Biochemist: A tryptophan on a strand of the target lies against a phenylalanine and an arginine from our nanobody's CDR2. The target is a DUF2750 domain-containing protein from Streptomycetaceae.

Its sequence is: MGSSFYVHADSRDGGPAWAFTRAELAAALTAHWPGASVADSVEGWAEILVEVEPGQWAELSYNLRGRAFSFEDREPWSAPLTVLHTVLRDLAPDVPVVWWPDFDAVLEPFDLAADLSAVLDAFGA

The starting nanobody is: QLQLVESGGGLVQAGGSMRLSCAASRNIDVAYMGWHRQAPGKQRELVAKIVFGRTDYADSVKGRFTISRDNTKNTVYLQMNSLKVEDTAVYYCAALDSRTYRFYWGQGTQVTVSS

In silico complex, binder last:
Amino acid sequence: MGSSFYVHADSRDGGPAWAFTRAELAAALTAHWPGASVADSVEGWAEILVEVEPGQWAELSYNLRGRAFSFEDREPWSAPLTVLHTVLRDLAPDVPVVWWPDFDAVLEPFDLAADLSAVLDAFGA
Amino acid sequence: QLQLVESGGGLVQAGGSMRLSCAASRNIDVAYMGWHRQAPGKQRELVAKIVFGRTDYADSVKGRFTISRDNTKNTVYLQMNSLKVEDTAVYYCAALDSRTYRFYWGQGTQVTVSS
């Protein structure tokens, strides 16, 4: 099993949740990347495929009930992070976001207000 | 306050089977349940997980271990078959509680596989 990263709203202690629908997510993705695809899968997951730049693909999953994204811990991380940074700034700019890797289960902030390069540096290791 | 308690560990011969349990202290709705293990002198590693109904396994245990959940008992299981000496470790369960969005860890249970 490869490790995975998870990204969701920071709802600790009753914090806000994401309010956007699957349709709104799909619309935001296709507005930025017209060829983006969002396909339903088992257990209430949607599979997201985006070519963020020629030859550079992002593969993400989004759990509709849990309102959480996942992507595999493999390079280039920049592709899925570009997608998330872009669409979450459109869909939920004021909702705090956290990420965590499944291997150590420690929540880290995902700073939507920071430039993408700063977000990428925070994930770097 | 959520508590997770592992049980079911012990001594088993190679080729044998064992089932670990992880019981939650209250009825919970969890986004994530996982089994991790730490062998002597090694880093802790993820062994099996359930995330929003999707299961996955480390390559070293795939086909031998099965994670499952009994919602009626607030318990997650790890069925371990065809055990190998290299499966010897302390096994920990972890959960992300979807109500508090906090991670909780158990204290661990020892599994020893003898040849």

Structural biologist: The structures and the changes in binding all come from computation, with nothing measured at the bench. Numbering runs sequentially along each chain, without an antibody scheme.

Biochemist: The binder's Tyr32, in CDR1, rests on target Trp100. What does Y32F do?

Structural biologist: It is predicted to be neutral. Phe32 still meets Trp100, suggesting that the hydroxyl adds little here. We stay with the starting design.

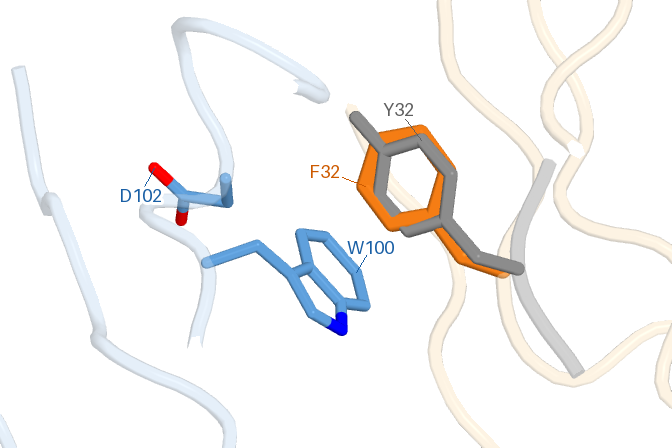
Y32F is shown with the old side chain in gray, the new one in orange, and target Trp100 and Asp102 in blue. The close-ups each come from a single predicted structure, whose polar contacts are dashed; the description keeps to bonds found in a majority of the models.

Biochemist: In CDR2, Tyr57 makes a backbone-to-backbone hydrogen bond with target Met1. How does Y57S fare?

Structural biologist: It is expected to make no real difference and is not kept. Ser57 has no stable target contact, so that bond seems dispensable.

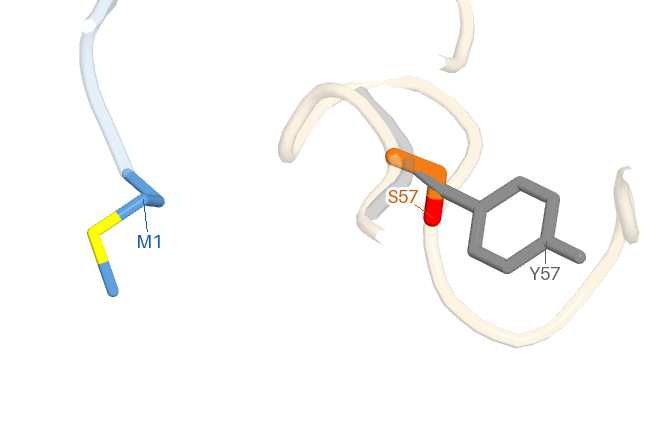
Y57S is shown with target Met1.

Biochemist: And Y57H, at the same spot?

Structural biologist: That is predicted to be harmless, with no gain to keep. His57 only grazes Met1, which again suggests that little depends on this position.

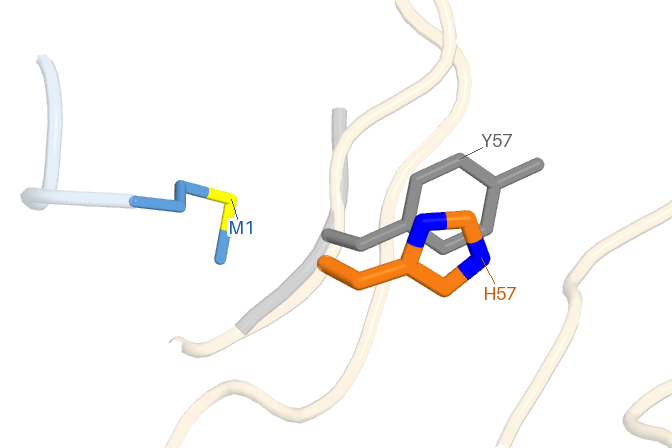
Y57H is shown with target Met1.

Biochemist: Ala31 in CDR1 has no consistent partner on the target. What about A31E?

Structural biologist: The substitution is predicted to be beneficial, making this the best design so far. Glu31 forms a salt bridge with Arg65 in a target loop, and that charge pairing probably explains the gain. Hydrogen bonds also appear from the binder's Val51 backbone to target Trp45 and from binder Arg54 to target Ser70, though binder Arg102 loses its salt bridge to target Asp13.

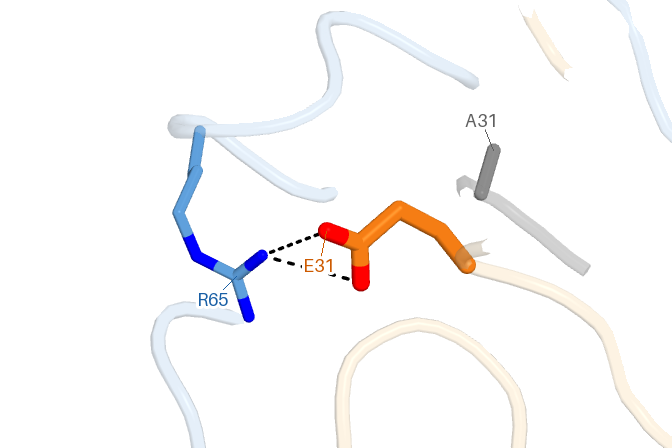
A31E is shown with target Arg65.

Biochemist: With Glu31 carried forward, what does R99S do? Arg99 in CDR3 makes no lasting target contact.

Structural biologist: It is computed to be neutral and is set aside. Ser99 does not engage the target either, which may be why.

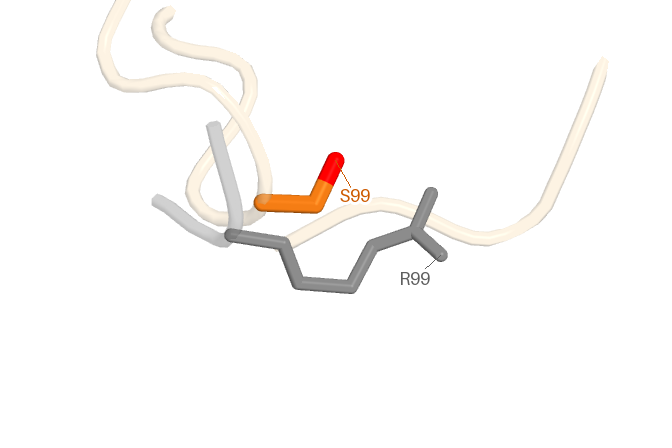
R99S is shown, with no target residue near enough to draw.

Biochemist: The binder's Arg54 lies against target Trp45, pairs with Glu47, and hydrogen-bonds to Ser61 and Ser70. What happens with R54N?

Structural biologist: It is predicted to be strongly deleterious, and we keep arginine. The variant cannot be placed reliably on the target. Asparagine is short and uncharged, so it probably cannot cover the indole while reaching the carboxylate and both serines.

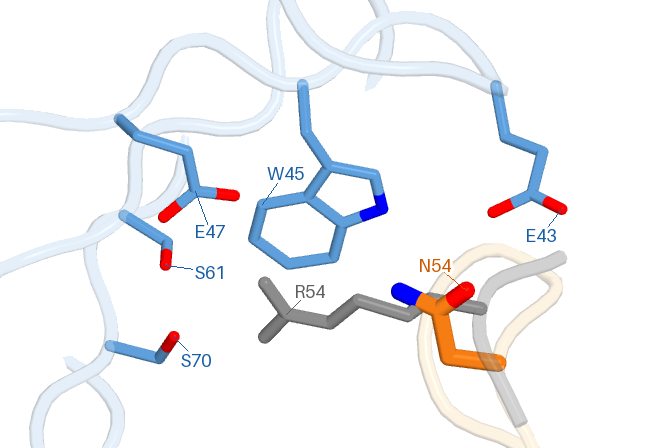
R54N is shown with target Trp45, Glu47, Ser61 and Ser70.

Biochemist: Now take Y32F with D97I. Tyr32 currently touches target Tyr6 and Trp100, while Asp97 in CDR3 has no regular target partner.

Structural biologist: The pair is expected to hurt and is dropped. Phe32 keeps both contacts and Ile97 makes none, but the binder's Val51 loses its backbone bond to target Trp45. Asp97 might support the shape of CDR3, although D97I is not examined alone.

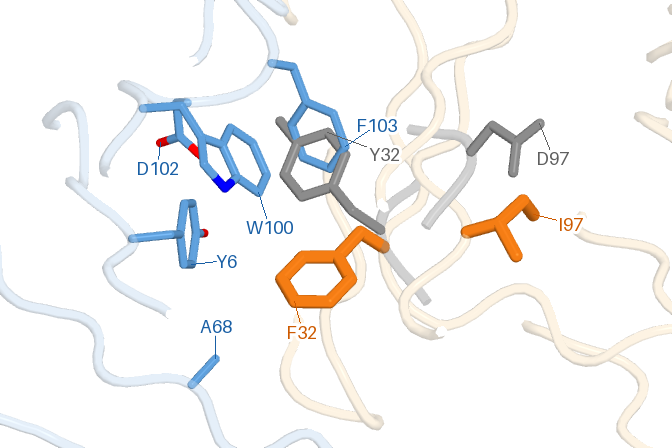
Y32F and D97I are shown with target Tyr6, Trp100 and Phe103.

Biochemist: The binder's Phe52 contacts target Trp45, Asn63, Arg65 and Gly66, with a backbone hydrogen bond to Trp45. What if F52Q comes with R54V, replacing the arginine that pairs with target Glu47?

Structural biologist: That design is computed to be highly unfavorable and is discarded. Its placement is too uncertain to read contacts from. Removing both large side chains around Trp45 is the likely cause, but their shares cannot be separated.

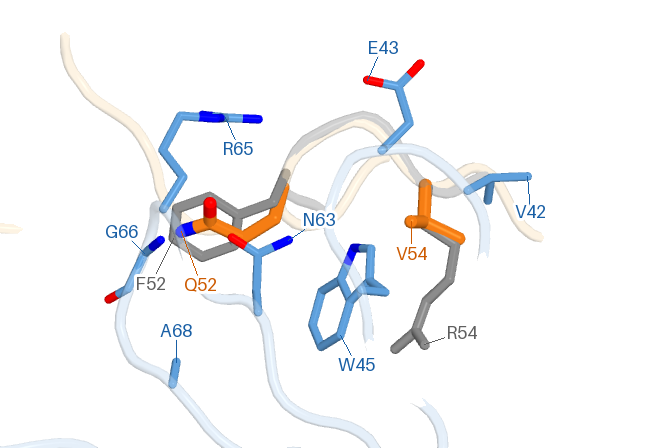
The F52Q and R54V variant is laid onto the earlier design's pose, with target Trp45, Asn63, Arg65 and Gly66.

Biochemist: What about E31F with Y32W? Glu31 pairs with target Arg65, and Tyr32 sits against target Tyr6 and Trp100.

Structural biologist: Together they are predicted to be harmful, so neither stays. Trp32 spreads over target Tyr6, Ala68, Trp100 and Phe103, while Phe31 finds no partner. Binder Asp29 takes over the salt bridge to Arg65, but Lys49, Val51 and Arg54 in CDR2 each lose a hydrogen bond. The added bulk may shift the binder out of register.

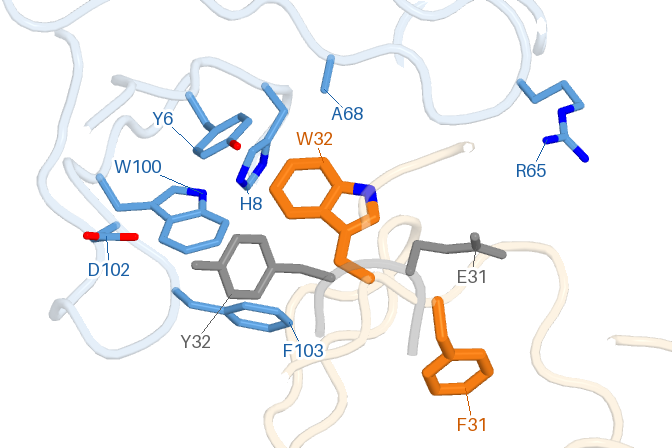
E31F and Y32W are shown with target Tyr6, Arg65, Ala68, Trp100 and Phe103.

Biochemist: Suppose R54N is combined with Y57W. Arg54 has its network around target Trp45 and Glu47, and Tyr57 now just brushes target Met1.

Structural biologist: This is expected to hurt badly and is not adopted. Asn54 only skims target Val42 and Trp45, and Trp57 hardly reaches Met1. Binder Val51 and Phe52 lose their backbone bonds to Trp45, which fits the idea that Arg54 anchors CDR2.

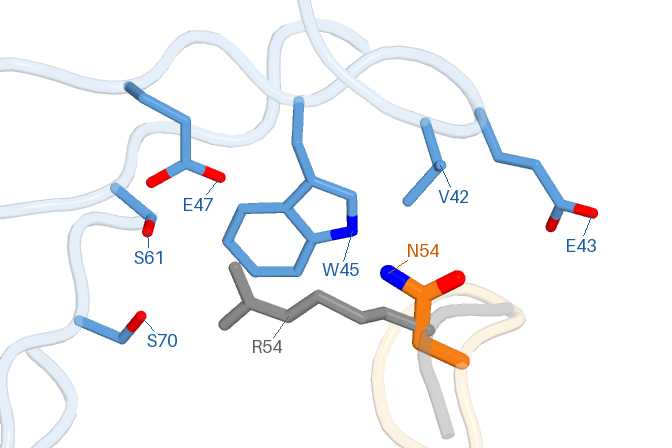
R54N is shown with target Val42, Trp45, Glu47, Ser61 and Ser70.

Biochemist: And Y32F with R99S? Tyr32 touches target Tyr6 and Trp100, and Arg99 has no settled contact.

Structural biologist: The combination is computed to be favorable and becomes the best design so far. Phe32 keeps both partners and adds target Phe103, which binder His36 and Ala94 now also touch. Ser99 stays unengaged, and binder Arg69 comes near the like-charged target Arg65. Closer packing around target Phe103 may explain the gain, but each substitution alone is predicted to be neutral in the earlier designs, so neither gets sole credit.

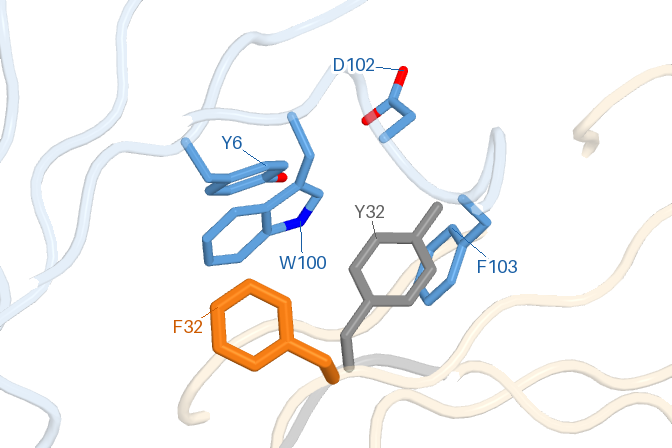
Y32F is shown with target Tyr6, Trp100, Asp102 and Phe103.

Biochemist: Building on that, what does A58R do? Ala58 in CDR2 makes only glancing contact with target Met1.

Structural biologist: It is predicted to be deleterious, so alanine stays. Arg58 engages Met1 no better, and the binder's Phe103 gains a contact with target Asp104. These contacts do not explain the result.

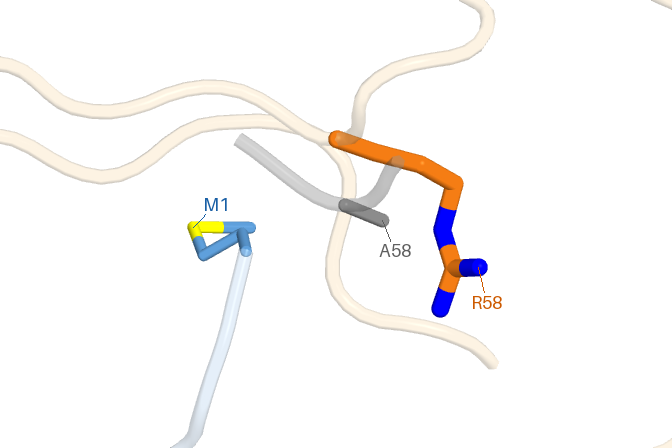
A58R is shown with target Met1.

Biochemist: The binder's Phe32 sits among target Tyr6, Trp100 and Phe103. How about F32V?

Structural biologist: Valine is predicted to be very harmful and is rejected. It touches Trp100 and Phe103 but misses Tyr6. Binder Leu46 also loses contact with target Asp102, and binder Tyr101 loses its hydrogen bond to target His8. Spanning this aromatic cluster seems to take the reach of a ring.

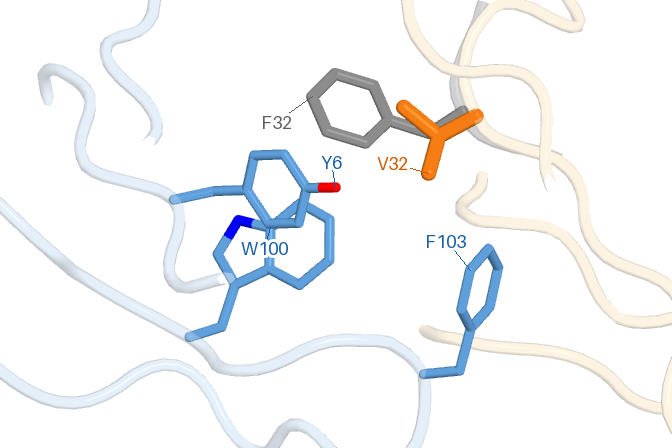
F32V is shown with target Tyr6, Trp100 and Phe103.

Biochemist: Tyr101 in CDR3 hydrogen-bonds to target His8 and lies against it, Ser11, Arg12 and Leu107. What comes of Y101L?

Structural biologist: It is expected to help greatly, giving a new best design so far. Leu101 keeps His8, Arg12 and Leu107 while giving up Ser11 and the hydrogen bond. No new contact accounts for the gain, though a smaller nonpolar side chain may simply fit this spot more comfortably.

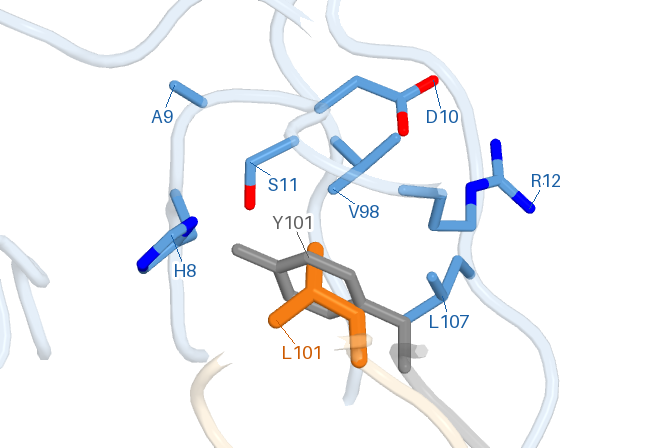
Y101L is shown with target His8, Ser11, Arg12 and Leu107.

Biochemist: From there, consider E31F with F103Y. Glu31 pairs with target Arg65, and the binder's Phe103 rests on target Trp100, Phe103, Ala105 and Leu107.

Structural biologist: That design is computed to be unfavorable and is left behind. Phe31 has no stable contact, Tyr103 only grazes Ala105, and binder Lys49 and Val51 each lose a hydrogen bond. Either the missing salt bridge or a hydroxyl pressed into a nonpolar patch could be responsible, or both.

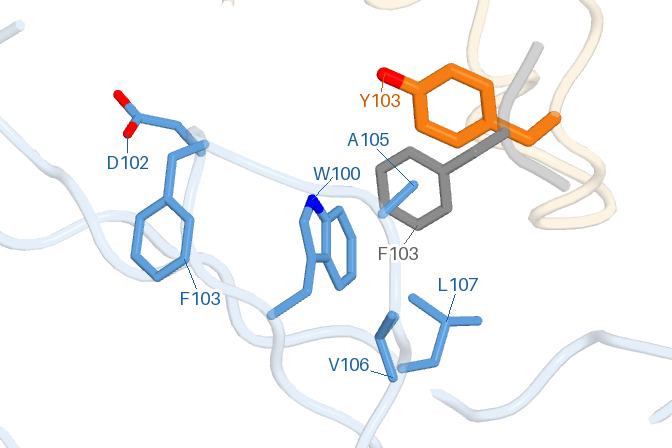
F103Y is shown with target Trp100, Phe103, Ala105 and Leu107.

Biochemist: Gly34 in CDR1 lies at the edge of contact with target Phe103. What does G34A do?

Structural biologist: It is predicted to be severely deleterious, so glycine remains. Ala34 does touch target Phe103, but binder Ala94 loses that contact, and binder Phe52 loses a backbone hydrogen bond to target Arg65. Even a methyl group probably takes up room that the target's ring needs.

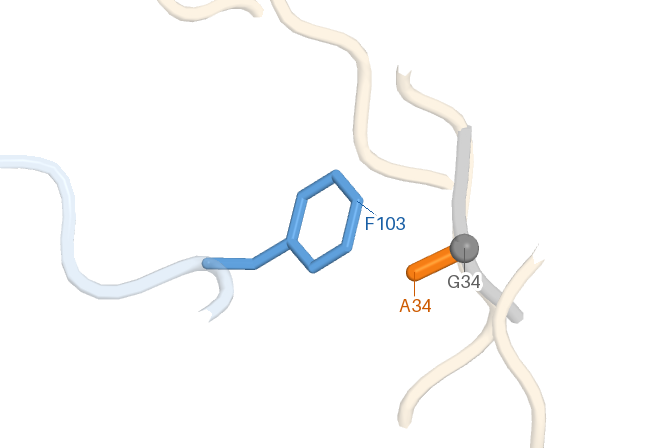
G34A is shown with target Phe103.

Biochemist: Which design is best overall?

Structural biologist: The one carrying A31E, Y32F, R99S and Y101L. It is predicted to bind far better than the start, and its interface is modelled with confidence.

Its sequence is: QLQLVESGGGLVQAGGSMRLSCAASRNIDVEFMGWHRQAPGKQRELVAKIVFGRTDYADSVKGRFTISRDNTKNTVYLQMNSLKVEDTAVYYCAALDSSTLRFYWGQGTQVTVSS

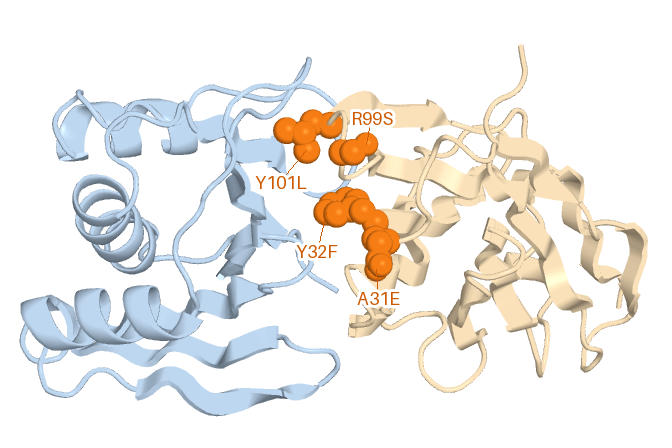
The final complex is shown with the target in pale blue, the binder in pale orange, and side chains that differ from the start as orange spheres.

Biochemist: So what does this target want from a binder?

Structural biologist: The predictions favor closely fitted nonpolar packing with complementary charges around it. On the binder, that means a phenyl ring at 32 for the target's Tyr6, Trp100 and Phe103, glycine at 34 to leave room, and leucine at 101 beside target His8, Arg12 and Leu107. They also favor glutamate at 31 facing target Arg65, and arginine at 54 reaching across target Trp45 to Glu47.

The binder's Phe52 and Phe103 look worth keeping, though each is replaced only alongside another substitution. Its Lys49, never varied, pairs with target Asp102. The predictions argue against shortening Arg54, putting valine at 32, filling the space at 34 or placing arginine at 58, and, less certainly, against phenylalanine at 31.